# Substitutions in a nanobody directed at an F5/8 type C domain-containing protein

The target was an F5/8 type C domain-containing protein, and the site was a surface formed by β-strands and neighbouring loops. All structures and binding outcomes described here were computed, and none came from an assay.

Target sequence: MNLNIKTILKSAMAVTVLSAAVWAAAPTTESATAPLALNQAKANSNYTVVGQWWSPSAAATWPAVYVDLATGGQSLSISGQVAFFSHVNGSIKAIGSYSIRTVAKDISSVTASDWATATAVSSQGNGEWYAYDPVSHGNEAIEPLTVLVGNSTGVLYAVKLINFTNVGQQVVAGQLQVKADTNIEVKAL

Starting nanobody (VHH) sequence: QVQLVESGGGLVQAGGSLRLSCAASGSIGTIIMMGWYRQAPGKQRELVAAIINGYGPVYGDFVKGRFTISRGNAKNTVYLQMNSLSVEDTAVYYCAALEGPAHDRYRHYWGQGTQVTVSS

In silico complex, binder last:
């Protein structure tokens, strides 16, 4: 097991900066700043799920990266609504009492009413919300496709796979290691 | 179960070339990696070359541009073109494949190996 990967994830709090700064602040008695920020908060949030180094030849399991879709907060401990459990291939599943469904619509067109007719699935990964291109060797998001995240009370979030970045390969002591960051767009419903 | 069938090994003179091939069959899930590892007597198995979905080819440092891994037109097939072979390349070459994820698991498969012997 690569202990360096686990250490890197402990600093994953830095990847939550986007969500904390985006729209939440009503920080001052200056009345115009907070209302103006809220009035412009129609934009969806983009998060980068930080990839972990993984060695396919060692049959190591990735630690799942758990994501709080409301904030973009990430953790190696169970929290939030979803887990990313194959960052090389960008697989997503719901955790706890949450579930996921899919709809063949761009996230911009998705509304809460899509939940009732969306297709229930256990996860989305290779061949599902992205496909491998054997010519470029890249993984490309499937479009249009949106993952809906909800529970027994209904839908809460829409999630779109944007792309993969910071794609890395290295050979350490004769063993291949890979990682990639998974970029997602999140819409609160 | 995934089965890997290797071919193309054998005896070759130093400076010569060989082409290995491997086909995977019986996959229920997606094969996300195919590649080649080698093991010489008394040594640890080491990466020769691999392709993982989402990444380009990668090579062990000892390859130094002499080998090329490629995917075939046939589904789940890889080739290893080995040029400028030296006696240090003598080893059993194993095809490897990774299937997954299914239920948060990856399944790792190995071929039975094909002997490459380089004579001086």
């Amino acid at each position: 097991m690569n202990l360096n990967i686990k250490t890197i994830l402990k600093s994953a709090m830095a990847v939550t900066v986007l969500s904390a700064a985006v729209w939440a602040a009503a920080p001052t008695t200056e009345s115009a700043t907070a209302p103006l920020a809220l009035n412009q908060a129609k934009a969806n949030s983009n998060y980068t799920v930080v990839g972990q180094w993984w060695s396919p030849s060692a049959a190591a399991t990735w630690p799942a990266v758990y994501v709080d879709l409301a904030t973009g907060g990430q953790s190696l401990s169970i929290s939030g609504q979803v887990a990313f459990f194959s960052h090389v291939n960008g697989s997503i599943k719901a955790i706890g009492s949450y579930s996921i469904r899919t709809v063949a619509k761009d996230i911009s067109s998705v509304t809460a009413s899509d939940w009732a007719t969306a297709t229930a699935v256990s996860s989305q990964g290779n061949g599902e919300w992205y496909a491998y291109d054997p010519v470029s060797h890249g993984n490309e998001a499937i479009e249009p496709l949106t993952v809906l995240v909800g529970n027994s009370t209904g839908v809460l979030y829409a999630v779109k796979l944007i792309n993969f970045t910071n794609v890395g390969q290295q050979v350490v002591a004769g063993q291949l290691q890979v990682k990639a960051d998974t970029n997602i767009e999140v819409k609160a419903l | 179960q995934v089965q890997l069938v290797e071919s193309g090994g054998g005896l070759v003179q130093a400076g010569g070339s060989l082409r290995l091939s491997c086909a995977a069959s019986g996959s229920i899930g997606t094969i996300i990696m195919m590649g080649w590892y080698r093991q010489a007597p008394g040594k640890q198995r080491e990466l020769v070359a691999a392709i993982i979905n989402g990444y380009g080819p990668v090579y062990g440092d000892f390859v130094k541009g002499r080998f090329t891994i490629s995917r075939g037109n046939a589904k789940n097939t890889v080739y290893l073109q080995m040029n400028s072979l030296s006696v240090e390349d003598t080893a059993v070459y194993y095809c490897a494949a990774l299937e997954g994820p299914a239920h948060d698991r990856y399944r790792h498969y190995w071929g039975q190996g094909t002997q490459v012997t380089v004579s001086s």

Residues are numbered sequentially along each chain, without an antibody numbering scheme. Initially, the binder's CDR2 lay against target V88, Y132, H137, Q169 and L176, while CDR3 reached target W54, P56, S57 and K93. Each candidate was made from and compared with the baseline, the best design up to that point. All substitutions were in the binder.

## N53Y

N53Y replaced a CDR2 asparagine that rested against target Y132. Predicted binding was greatly diminished. The candidate could not be placed reliably on the target, so its contacts offered no explanation.

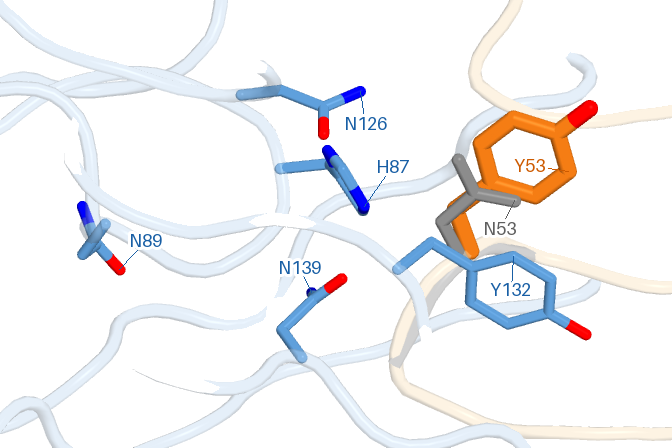
N53Y is shown with target H87, N89, N126, Y132 and N139, with the old side chain gray, the new one orange and target residues blue. These views use one predicted model apiece and draw its polar contacts as dashes; the text counts only contacts that most of the models share.

## G100E

G100, in CDR3, had no consistent target contact. Once G100E was introduced, the nanobody was predicted to bind more tightly. E100 hydrogen-bonded to target S86, and binder I32 and N53 gained contacts with target H87. The glutamate probably helped by reaching polar groups inaccessible to glycine. This candidate became the baseline.

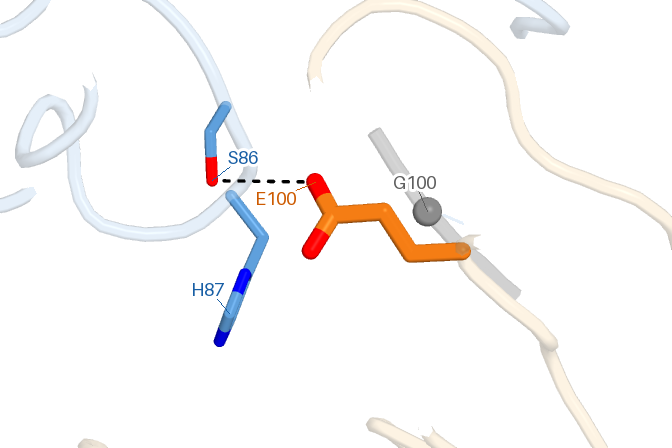
G100E is shown with target S86 and H87.

## G54Q

G54, in CDR2, shared a backbone-to-backbone hydrogen bond with target H137. The G54Q variant was predicted to bind worse. Q54 kept that bond and touched target G138 and V167, but binder N53 lost its backbone bond to target H87. The added side chain may have disturbed a closely fitted loop.

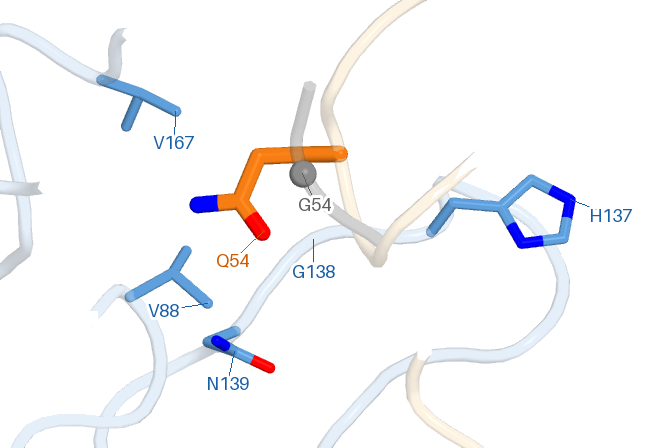
G54Q is shown near target H137, G138 and V167, with the old binder overlaid on the new pose.

## G56L+D104E

The backbone of CDR2 G56 bonded to target Q169, while CDR3 D104 touched target F85 and formed a salt bridge with K93. With G56L+D104E, the modelled interaction remained about as strong. L56 preserved the backbone bond, whereas E104 had no stable partner. The salt bridge therefore seemed dispensable, although the substitutions could have offset each other. Neither was retained.

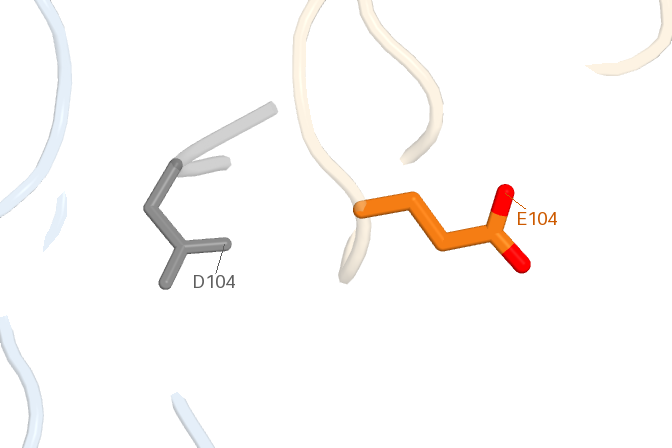
D104E is shown with the old binder overlaid on the new pose and no target residue near enough to draw.

## D104S

D104S replaced the aspartate that met target F85 and K93 with a small neutral residue. Predicted binding was essentially unaffected, and the baseline was kept. S104 still touched F85 but formed no salt bridge. That charge pair probably contributed little, as is common when water competes for both partners.

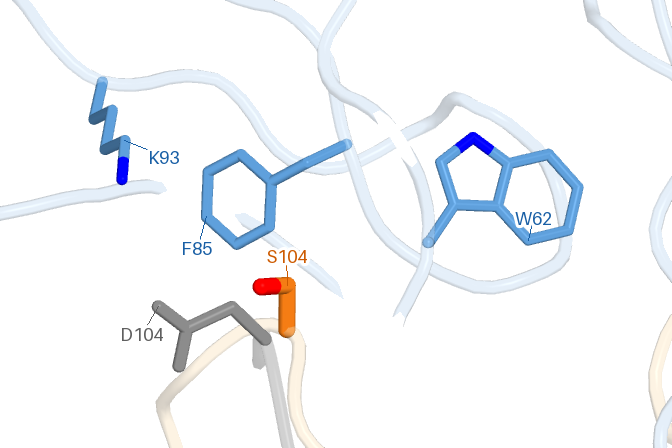
D104S is shown with target W62, F85 and K93.

## Y55G

CDR2 Y55 lay against target H87, V88, V167, Q169, V178, K179 and A180. After Y55G, the nanobody was predicted to bind neither more tightly nor more weakly, and the baseline stood. G55 lost the packing but kept the backbone bonds to target H137 and Q169. The ring apparently gave little net benefit despite its broad contact.

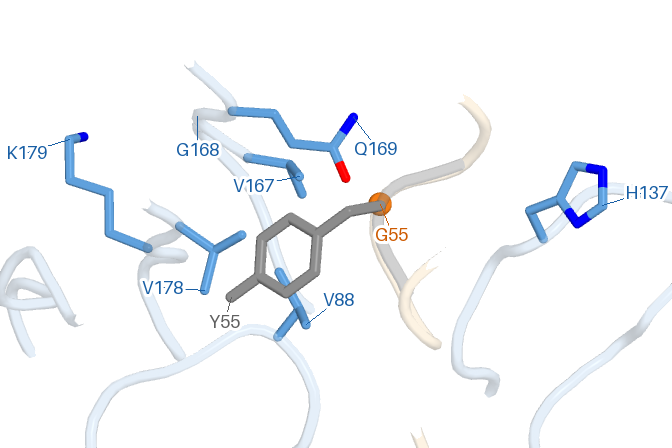
Y55G is shown with target V88, H137, V167, G168, Q169, V178 and K179.

## Y55R+H108L

This candidate replaced the same broadly packed tyrosine together with CDR3 H108, which bonded to the backbone of target P56. The Y55R+H108L variant was predicted to bind better. R55 hydrogen-bonded to the backbones of target V88, G168 and K179 while lying against V88, V167 and Q169, and L108 touched target S57. Binder framework residues R45 and L47 gained backbone bonds to target Q175 and G174, respectively.

Arginine plausibly suited this site because its long stem can pack while its tip donates hydrogen bonds to backbone carbonyls. Neither substitution was tested alone, however. Both joined G100E in the baseline.

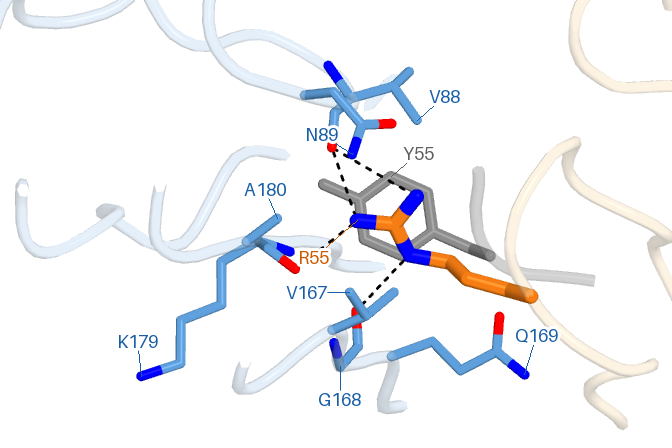
Y55R is shown with target V88, N89, V167, G168, Q169, K179 and A180.

## A50I+R55Y

In CDR2, A50 only grazed target L176, and R55 bonded to the target backbone. With A50I+R55Y, the modelled interaction weakened. I50 packed against L176 and Y55 against target V88, V167 and V178 through A180, but the arginine's bonds and the framework bonds to target G174 and Q175 disappeared. Either the loss of arginine or crowding by isoleucine could have been responsible.

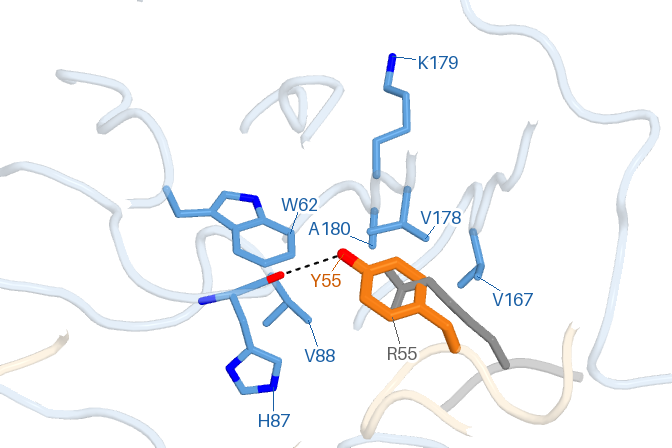
R55Y is shown with target W62, H87, V88, V167, V178, K179 and A180.

## G54I+V58T

G54I+V58T altered the glycine bonded to target H137 and a CDR2 valine resting on target Q169 and L176. Predicted binding was diminished. Both positions kept those contacts, and I54 also reached target V88, N139, F164 and V167. However, binder N53 lost its backbone bond to N139, and binder R55 lost hold of V88. Isoleucine may have displaced its neighbours, although a cost from the more polar threonine could not be excluded.

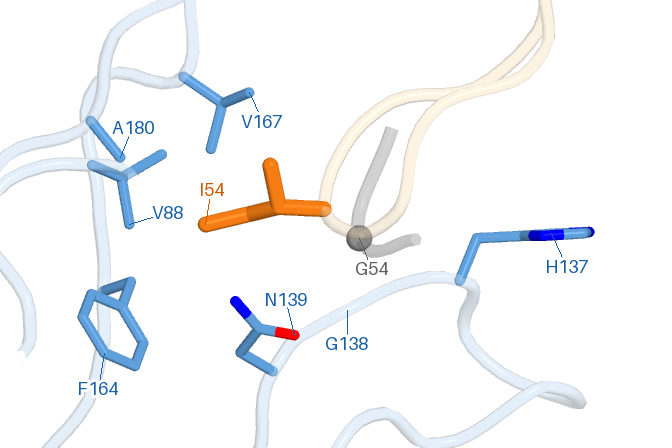
G54I is shown with target V88, H137, G138, N139, F164, V167 and A180.

## V58Y

V58 sat against target Q169 and L176. Once V58Y was introduced, the nanobody was predicted to be a much weaker binder. Y58 kept both contacts and added target V178, but binder I52 left L176 and binder G54 lost its bond to target H137. The ring was probably too large to let CDR2 seat closely.

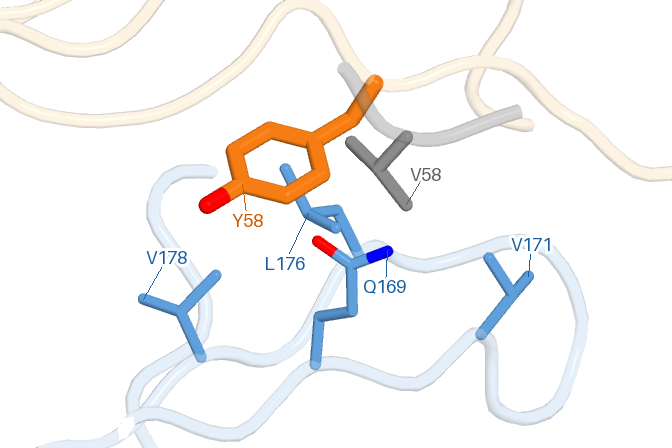
V58Y is shown with target Q169, V171, L176 and V178.

## N53F+R55F

N53 touched target Y132 and bonded through its backbone to N139, while R55 bonded to target V88, G168 and K179. The N53F+R55F variant was predicted to bind far worse. F53 still met Y132, and F55 lay against target V88, V167, Q169, V178 and A180, but neither made hydrogen bonds. Nonpolar contact apparently failed to compensate, though the cost could not be divided between the substitutions.

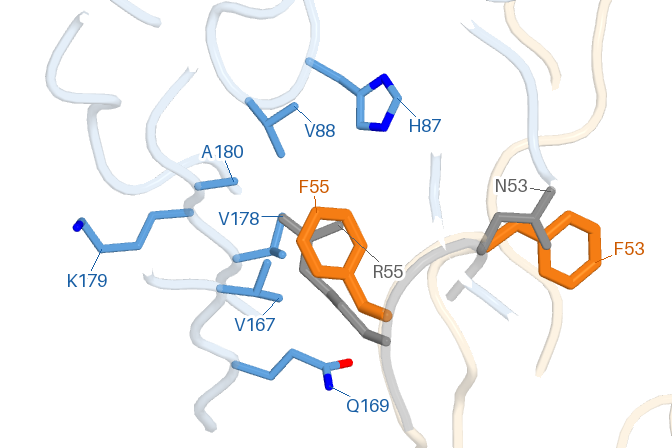
N53F+R55F is shown with target H87, V88, V167, Q169, V178, K179 and A180.

## G54L

G54 engaged target H137 backbone to backbone. With G54L, the computed interaction weakened. L54 touched target V88 and N139 but lacked the H137 bond, and binder N53 and R55 lost their bonds to N139 and V88, respectively. This suggested that a side chain here competed for space used by the adjacent residues.

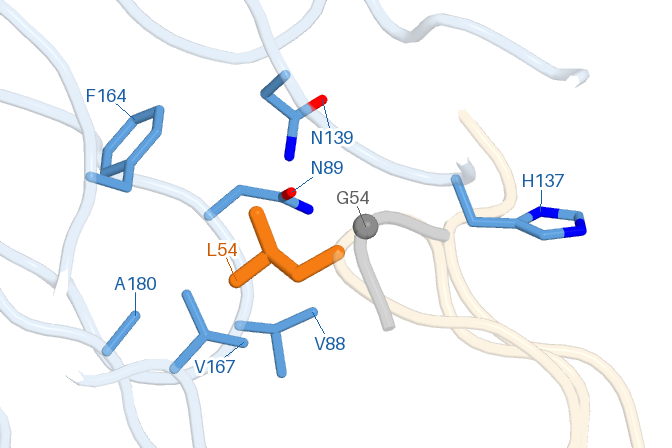
G54L is shown with target V88, N89, H137, N139, F164, V167 and A180.

## G54Y+E100Y

G54Y+E100Y replaced the glycine paired with target H137 and the glutamate that, in this baseline, bonded to target N126. Predicted binding was sharply diminished. Y54 kept the H137 bond and touched target G138 and V167, while Y100 lay against N126 and bonded to its backbone. Binder N53 and R55 again lost their bonds to target N139 and V88. Crowding at position 54 was a likely factor, but removing the glutamate may also have mattered.

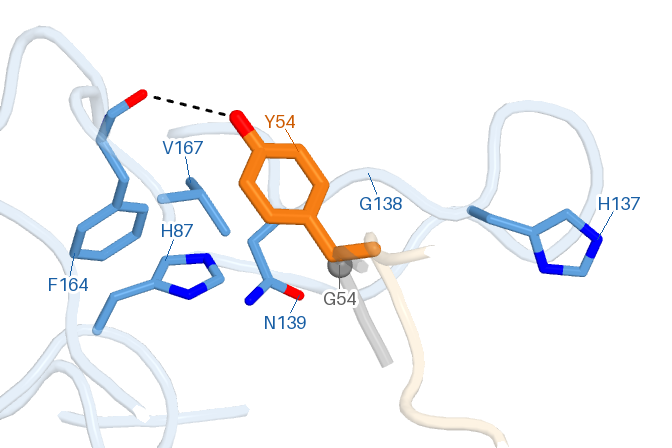
G54Y is shown with target H87, H137, G138, N139, F164 and V167.

## G56F

The backbone of G56 bonded to target Q169. After G56F, the nanobody was predicted to bind far more weakly. It shifted on the target, F56 met target N2, and CDR2 bonds to target V88, H137 and N139 were lost. Because leucine had been tolerated here in an earlier pair, the difficulty may have been the rigid ring rather than the loss of glycine.

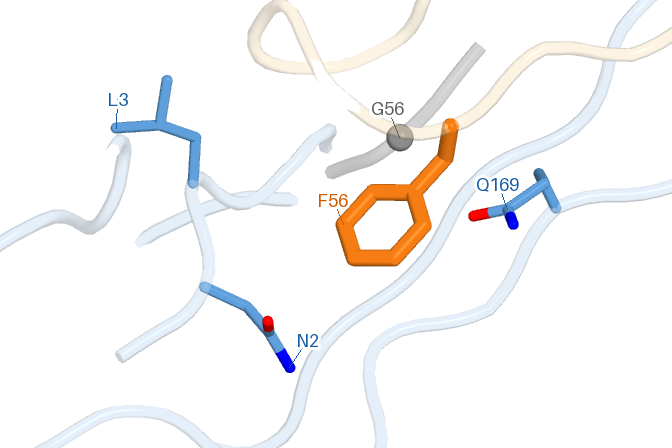
G56F is shown with target N2, L3 and Q169.

## L98I

CDR3 L98 rested on target W54 and P56. The L98I variant was predicted to bind about as well and was not retained. Although contacts rearranged elsewhere, I98 kept both partners, suggesting that either aliphatic shape could cover this nonpolar patch.

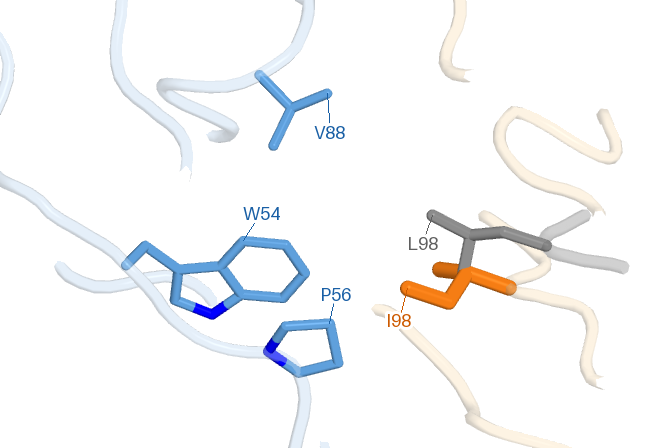
L98I is shown with target W54, P56 and V88.

## N53Y+G56S

N53 contacted target Y132 and N139, and G56 bonded to target Q169. With N53Y+G56S, the modelled interaction weakened. S56 kept its backbone bond, but Y53 only brushed Y132 and N139, and binder G54 and P57 lost their bonds to target H137 and Q169, respectively. A poor aromatic fit at position 53 would agree with the earlier candidates, although the serine's effect was not isolated.

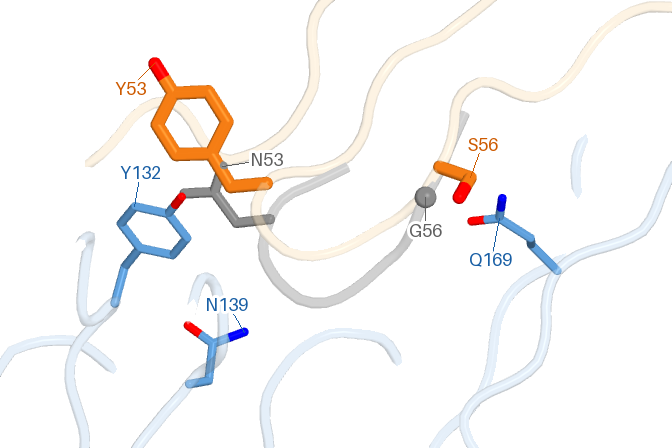
N53Y+G56S is shown with target Y132, N139 and Q169.

## G100E+Y55R+H108L

The best design overall carried G100E+Y55R+H108L. It was predicted to bind far better than the starting nanobody, and its interface was modelled with moderate confidence.

Final sequence: QVQLVESGGGLVQAGGSLRLSCAASGSIGTIIMMGWYRQAPGKQRELVAAIINGRGPVYGDFVKGRFTISRGNAKNTVYLQMNSLSVEDTAVYYCAALEEPAHDRYRLYWGQGTQVTVSS

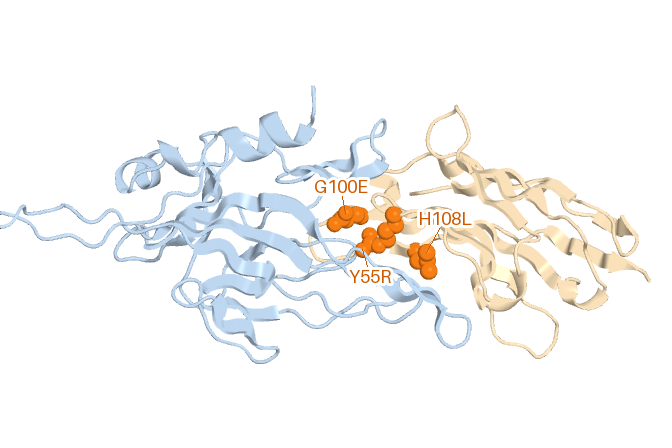
The final complex is shown with the target pale blue, the binder pale orange and the side chains that differ from the start as orange spheres.

## What the predictions favored at this site

The predictions favored a closely seated CDR2, with the backbone of binder positions 53, 54, 56 and 57 bonded to target N139, H137 and Q169. The preferred residues were asparagine at 53, glycine at 54 and a compact valine at 58, against target L176. Arginine at 55, reaching the target backbone, was favored in combination with leucine at 108, beside target S57. In CDR3, glutamate was preferred to glycine at 100, either leucine or isoleucine at 98 covered target W54 and P56, and position 104 did not appear to need a charge.

The changes to avoid were larger residues at binder position 54 and aromatic rings at 53, 56 or 58. Every candidate carrying one had weaker predicted binding, even when it added contacts, most likely because the extra bulk disrupted the hydrogen bonds along CDR2.